# Fitting a nanobody to a nucleotidyltransferase

A helical tyrosine, with an arginine for a neighbor, offers both an aromatic ring and backbone hydrogen bonds to an approaching binder. It belongs to our target, a nucleotidyltransferase family protein from Verrucomicrobiota, and the binder is a nanobody. Every structure and outcome here is a computed prediction, untested by experiment.

Target sequence: MHIRGKPDRRGTRNYRNPSSGLRRGLPSLLIGANAVIMLGHIRNTIDLDLLVPEYARSEWLDLLRDLGYRFFDGAAAFAQFEPLDKTGSPVDLMFVEQSTWEKLKKGAKEMDLGGERVLLPRPEYLVALKLHAAASPTRSKPEVDWEDIRQIVRIAALDPAEESFRALILRYGGEDALAKIQSFSREK

Starting nanobody: ELQLVESGGGLVQAGGSLTVSCAASGRTISTYVMGWSRQAPGKERELVAGINDGGNTYYADTVKGRFTISRDNAKNTLYLQMNSLKPEDTAMYYCAADEFVLGPDDYQYWGQGTQVTVSG

Backbone model:
Amino acid sequence: MHIRGKPDRRGTRNYRNPSSGLRRGLPSLLIGANAVIMLGHIRNTIDLDLLVPEYARSEWLDLLRDLGYRFFDGAAAFAQFEPLDKTGSPVDLMFVEQSTWEKLKKGAKEMDLGGERVLLPRPEYLVALKLHAAASPTRSKPEVDWEDIRQIVRIAALDPAEESFRALILRYGGEDALAKIQSFSREK
Amino acid sequence: ELQLVESGGGLVQAGGSLTVSCAASGRTISTYVMGWSRQAPGKERELVAGINDGGNTYYADTVKGRFTISRDNAKNTLYLQMNSLKPEDTAMYYCAADEFVLGPDDYQYWGQGTQVTVSG
Repeated sequence: MHIRGKPDRRGTRNYRNPSSGLRRGLPSLLIGANAVIMLGHIRNTIDLDLLVPEYARSEWLDLLRDLGYRFFDGAAAFAQFEPLDKTGSPVDLMFVEQSTWEKLKKGAKEMDLGGERVLLPRPEYLVALKLHAAASPTRSKPEVDWEDIRQIVRIAALDPAEESFRALILRYGGEDALAKIQSFSREK
Repeated sequence: ELQLVESGGGLVQAGGSLTVSCAASGRTISTYVMGWSRQAPGKERELVAGINDGGNTYYADTVKGRFTISRDNAKNTLYLQMNSLKPEDTAMYYCAADEFVLGPDDYQYWGQGTQVTVSG
């Protein structure tokens, strides 16, 4: 597997890979659909979603600008970018406080995404993030989040009866989410 | 920096009701997970209720069915409605907030508390 070598890799294919931030010492966690794919779930995705600490905001914005991305939309807690090259994929940054970053980074695993080293948060934390997203009243396709949750639980063999995970499910999805996740073990 | 100030505590007779409030300032609470914890004299602090930024709630077994947590993001305020109060509910009640909560005491921001005393 090719880990990023010299900056001049004969063209621009890796030049536009925002996941290279970790290799350049910028902190990020891979979340969203690509995190589920890296766990082993086969599905399509358009966007790259990264969770980054607020203290690294300016460096991330500079990196994306240098990689040929343009700011599209944002608020205090997020920034969305689209590539100037129509063949690239949009990038979403979620900004969190340092204490939240340290919580989510704990136990993260290094993985390879297209030749770039990325950090993947613990599967339990990915479920919590997906439960949060699925509960949003503005969420356009919560059924996709629920399929992702089902696959994370299956692939990572998460036990919804284990107390810390059960409590996390209850906190972010409530009793209905717990009952639904517990039912996954009865599916063929 | 987020600051939390509780109010509404007081003396109430067993079987009665009371609402405590938590006013937030410095930041909006709209993206925070919020909770109420309590600590009785000589006991460990315990989480009694939580509510995430999407409105999902959870409760400790000891208060389930009697307490209701709610939030009003427009007023930047968190509430705890306490019904059917028991002497065992006597405690200092603390408001808490964090962006992401892993456990019952895993909150970054805390208020100074408001005393609730239930007489039998």

Residues are numbered sequentially along each chain. Each variant is built on, and compared with, the current lead, initially the starting nanobody.

## CDR3 and the surface around target Tyr172

The first variant combines F100Y and Y109R in CDR3. Binder Phe100 rests against target Leu104, Ala128 and Tyr172, with its backbone hydrogen-bonded to target Lys103, while binder Tyr109 hydrogen-bonds to target Glu97. Predicted affinity is far lower. No reliable pose emerges, and neither substitution can be singled out.

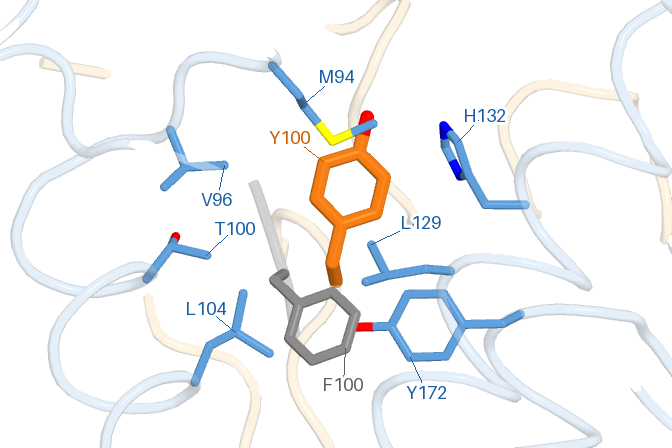
F100Y, with the old side chain gray, the new one orange, and target residues including Leu104, His132 and Tyr172 blue. Here and below, any dashes link polar atoms that lie close in one sampled model; the text counts only contacts that most of the models share.

Next come E99Q and L102I. Binder Glu99 lies against target Val96, Glu97 and Thr100, hydrogen-bonding to Thr100 and the Glu97 backbone, and binder Leu102 touches target Lys103 and Tyr125. The pair is predicted to be advantageous, and both enter the current lead. These contacts survive, the Ile102 backbone gains a hydrogen bond to target Arg171, and binder Asp98 gains one to target Thr100. Neutral glutamine probably relieves repulsion from Glu97, though either substitution could be responsible.

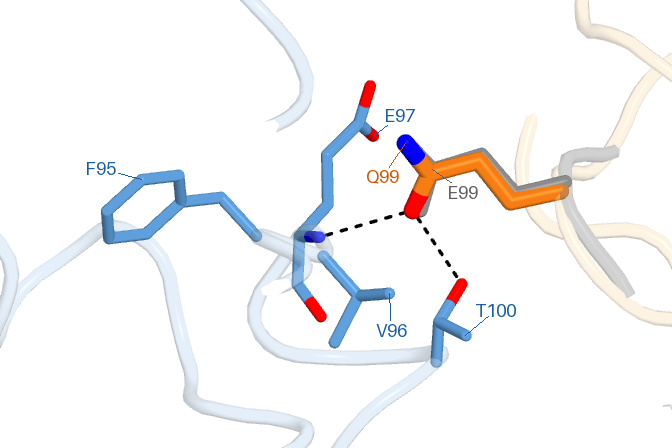
E99Q beside target Phe95, Val96, Glu97 and Thr100.

Q99Y and I102E revisit those positions, replacing the glutamine bonded to target Glu97 and Thr100 and the isoleucine against target Lys103 and Tyr125. This is predicted to be severely damaging. Binder Tyr99 reaches target Met94 and His132 but loses the glutamine's hydrogen bonds. Binder Glu102 trades packing for a salt bridge to target Lys106 and a hydrogen bond to Tyr125. The new contacts apparently cannot replace the old ones.

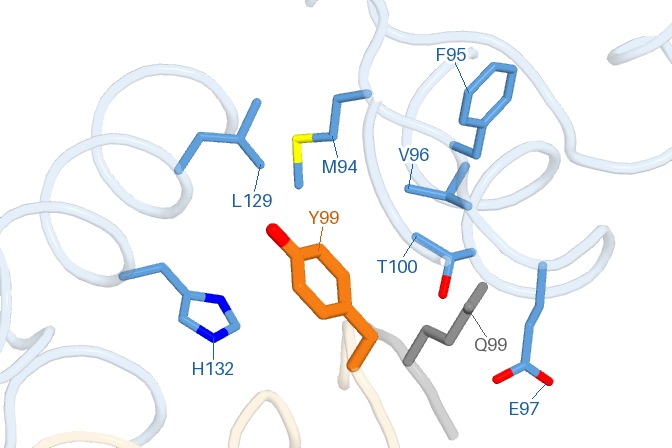
Q99Y among target Met94, Val96, Glu97, Thr100 and His132.

Another variant pairs N52Q in CDR2 with F100V. Binder Asn52 hydrogen-bonds to the backbone of target Arg171, and the Phe100 ring meets target Leu104, Tyr125, Ala128 and Tyr172. Predicted affinity falls steeply, and the nanobody cannot be placed with confidence. Valine may be too short for this hydrophobic patch, or glutamine too long for the backbone bond.

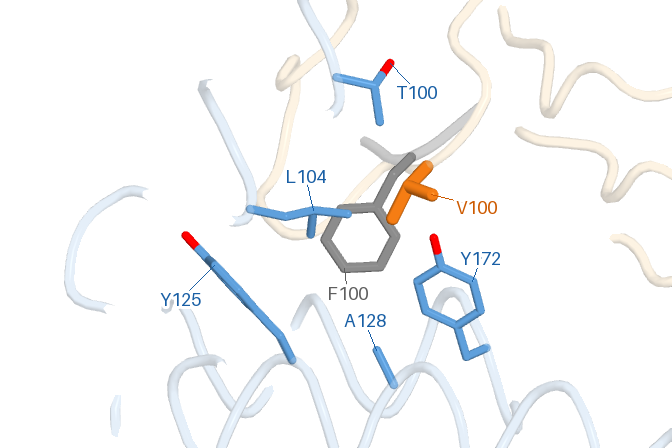
F100V with target Leu104, Tyr125, Ala128 and Tyr172.

## Around target Arg171, Lys103 and Glu97

G103Y adds a large ring at binder Gly103, which only grazes target Arg171. Predicted affinity is lower. The tyrosine also barely meets the arginine, and the bond from binder Asp98 to target Thr100 disappears. These contacts explain little, but the loop may need glycine's backbone freedom.

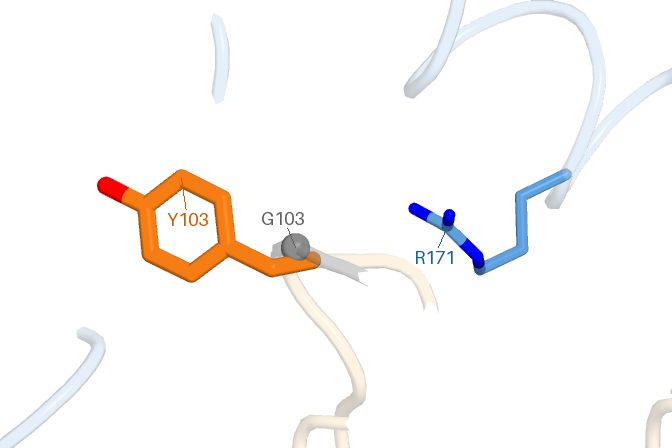
G103Y near target Arg171.

F100W and D106G change two binder residues that hold target Lys103: Phe100, through its backbone while its ring fills the hydrophobic patch, and Asp106, through packing, a backbone hydrogen bond and a salt bridge. The combination is predicted to be highly damaging. With no trustworthy pose, we can only guess that tryptophan crowds the patch or that the salt bridge is missed.

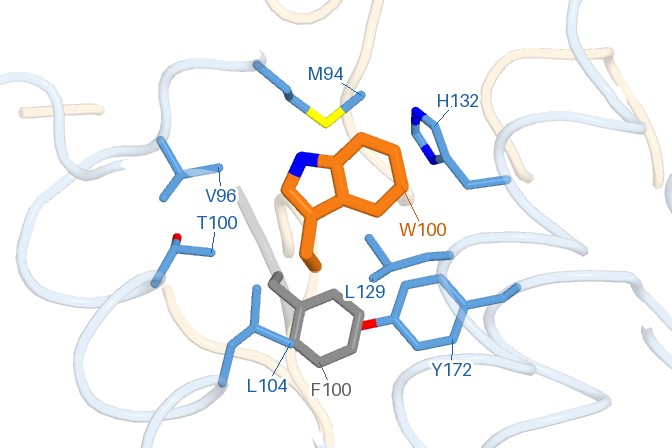
F100W among target Val96, Leu104, Leu129, His132 and Tyr172.

In CDR2, Y58N replaces a tyrosine that leans on target Arg171 and hydrogen-bonds to it. The substitution is predicted to be tolerated, with about the same result, and the current lead stays. Asparagine scarcely reaches the arginine, suggesting that the tyrosine's contacts bring little net benefit.

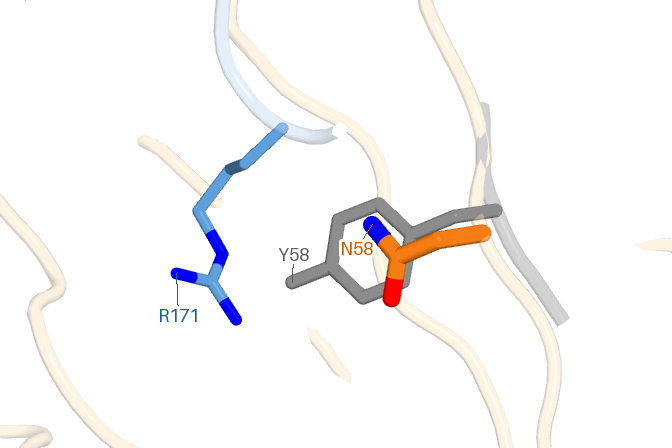
Y58N next to target Arg171.

R27K in CDR1 comes together with G103Y. Binder Arg27 forms a salt bridge with target Glu97, while binder Gly103 brushes target Arg171. This variant has lower predicted affinity. Lysine keeps the salt bridge, and the tyrosine only skims target Tyr125 and Arg171. Since G103Y alone also lowers predicted affinity, it may account for the loss.

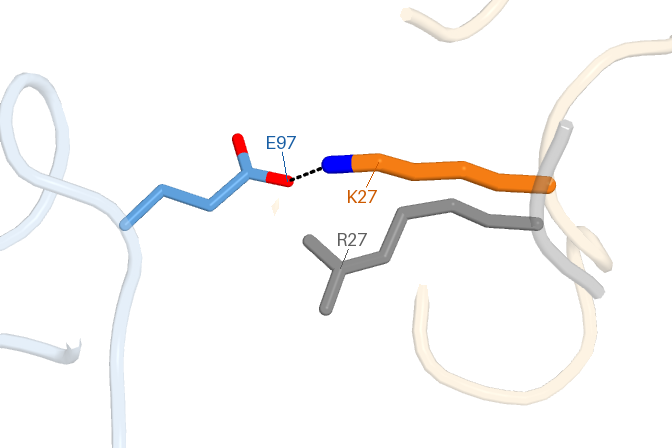
R27K beside target Glu97.

## The middle of CDR3

I102L restores the original leucine, and G103S adds a small polar side chain next door. Binder Ile102 contacts target Lys103 and Tyr125 and bonds through its backbone to target Arg171, which Gly103 hardly reaches. Predicted affinity is much lower. Leucine keeps the packing but loses the backbone bond, serine adds almost no contact, and binder Tyr109 no longer rests on target Glu97. Either substitution could be altering the loop's shape.

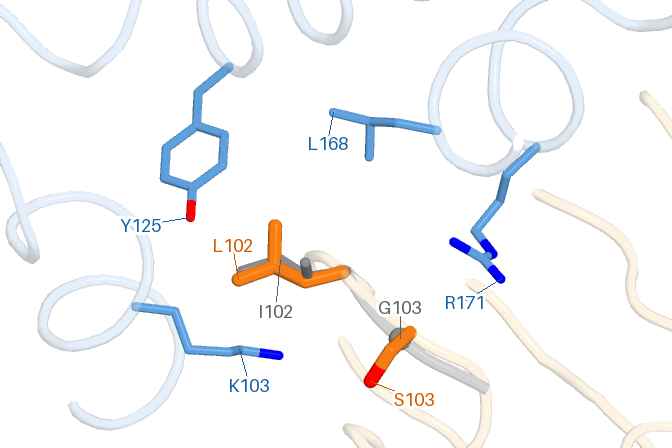
I102L and G103S with target Lys103, Tyr125, Leu168 and Arg171.

F100L, on its own, swaps the ring lying against target Leu104, Tyr125, Ala128 and Tyr172 for a branched aliphatic side chain. It is predicted to be damaging. Leucine touches target Lys103, Leu104 and Tyr172 but gives up Tyr125 and Ala128, and binder Asp98 loses its bond to target Thr100. Hydrophobicity alone seems insufficient: the patch probably suits phenylalanine's reach and flat shape.

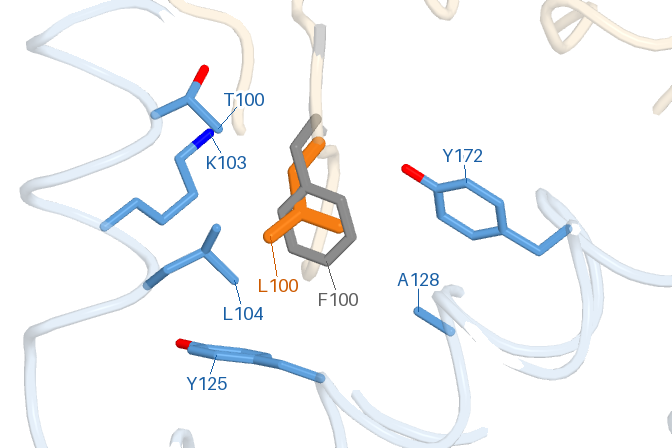
F100L with target Lys103, Leu104, Tyr125, Ala128 and Tyr172.

The next variant carries V101W and D106E. Binder Val101 lies on target Arg171 and hydrogen-bonds through its backbone to both Arg171 and Tyr172, while binder Asp106 pairs with target Lys103. Predicted affinity drops. Tryptophan adds contacts with target Ala167 and Leu168, but binder positions 101 and 102 both lose their backbone bonds to Arg171, and glutamate barely engages Lys103. Extra packing apparently does not repay the lost polar contacts, and keeping a charge does not guarantee keeping its salt bridge.

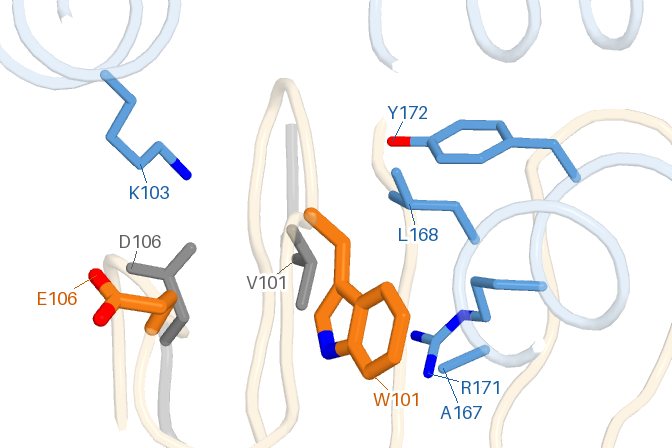
V101W and D106E with target Lys103, Ala167, Leu168, Arg171 and Tyr172.

R27N and V101K replace the arginine paired with target Glu97 and the valine on target Arg171. Together they are predicted to be very damaging. Binder Asn27 finds no lasting partner, and binder Lys101 keeps the backbone bonds without the packing. The nanobody shifts, gaining contacts with target Glu175 while losing hydrogen bonds to target Glu97, Thr100 and His132. The missing salt bridge and a positive charge beside Arg171 are both plausible causes.

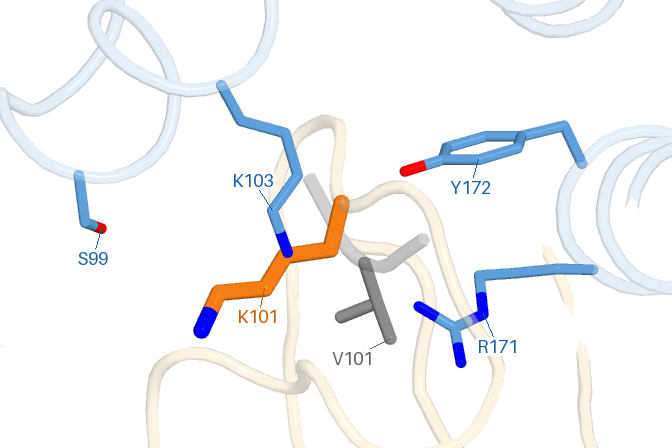
V101K with target Ser99, Lys103, Arg171 and Tyr172.

## CDR2 and CDR3 near target Gly173

N56I is paired with V101P. Binder Asn56 only skirts the target stretch from Leu170 to Gly174, and binder Val101 has its contacts with target Arg171 and Tyr172. Predicted affinity is higher, and both substitutions join the current lead. Isoleucine settles against target Ala135 and Gly173. Proline keeps the packing on Arg171 and the backbone bond to Tyr172, though not the bond to Arg171. The gain may come from new nonpolar contact, a stiffer CDR3, or both.

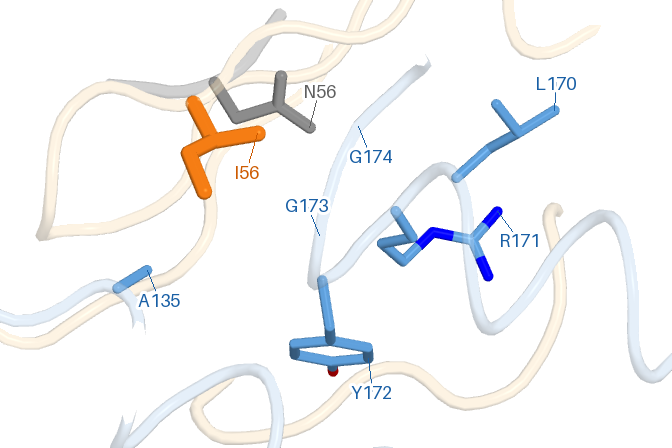
N56I beside target Ala135 and the stretch from Leu170 to Gly174.

Y58F removes the hydroxyl from binder Tyr58, which in the current lead lies against target Leu170. The change is predicted to be advantageous and is carried forward. Phenylalanine rests on target Arg171 instead. Given the earlier neutral result with asparagine, one reading is that the ring helps while tyrosine's hydroxyl offsets the benefit, though the surrounding residues have changed since then.

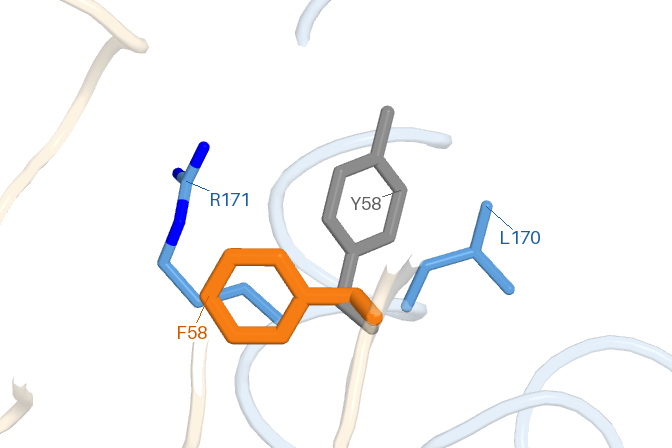
Y58F beside target Leu170 and Arg171.

I56N and I102P replace two binder isoleucines, the first against target Gly173, the second against target Lys103 and Tyr125 with its backbone bonded to Arg171. Predicted affinity is sharply lower. Asparagine makes only glancing contact, proline exchanges Tyr125 for target Tyr172 and loses the backbone bond, and the nanobody moves on the target. Proline has no backbone NH to donate, which may matter here, although the reversal at position 56 could also contribute.

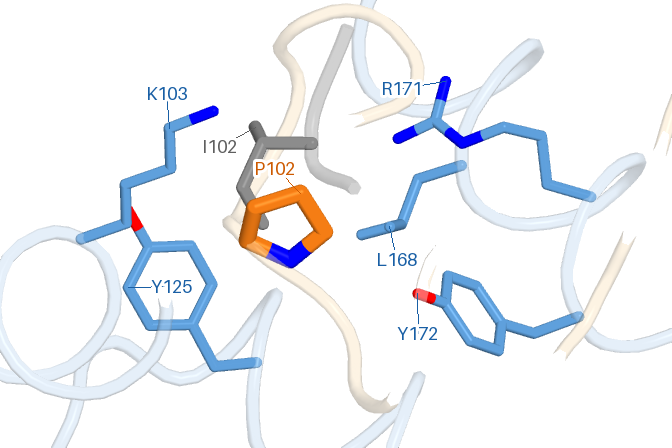
I102P with target Lys103, Tyr125, Arg171 and Tyr172.

## The whole interface

The best design carries N56I, Y58F, E99Q, V101P and L102I. Its predicted affinity is far higher than the starting nanobody's, and its interface is modelled with confidence.

Final nanobody: ELQLVESGGGLVQAGGSLTVSCAASGRTISTYVMGWSRQAPGKERELVAGINDGGITFYADTVKGRFTISRDNAKNTLYLQMNSLKPEDTAMYYCAADQFPIGPDDYQYWGQGTQVTVSG

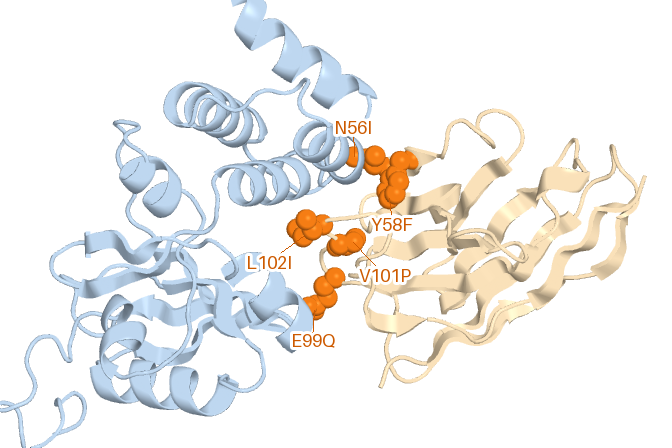
The final complex, with the target pale blue, the binder pale orange, and side chains that differ from the start as orange spheres.

The predictions favor phenylalanine at binder position 100, set against target Leu104, Ala128 and Tyr172. Around it they favor a neutral amide at 99 beside target Glu97, compact nonpolar proline at 101, isoleucine at 102 with its backbone bonded to target Arg171, and glycine at 103. In CDR2 they prefer nonpolar side chains: isoleucine at 56 against target Gly173 and phenylalanine at 58 on Arg171.

The favored design also keeps its polar contacts: binder Arg27, Tyr32 and Tyr109 with target Glu97, binder Asp98 and Asp106 with target Lys103, binder Asn52 with the target Arg171 backbone, and binder Asp53 with target His132. The predictions argue against replacing binder Phe100 or Gly103. Less certainly, because the evidence comes from paired substitutions, they disfavor bulky rings at 99 or 101, lysine at 101, glutamate or proline at 102, and giving up the salt bridges.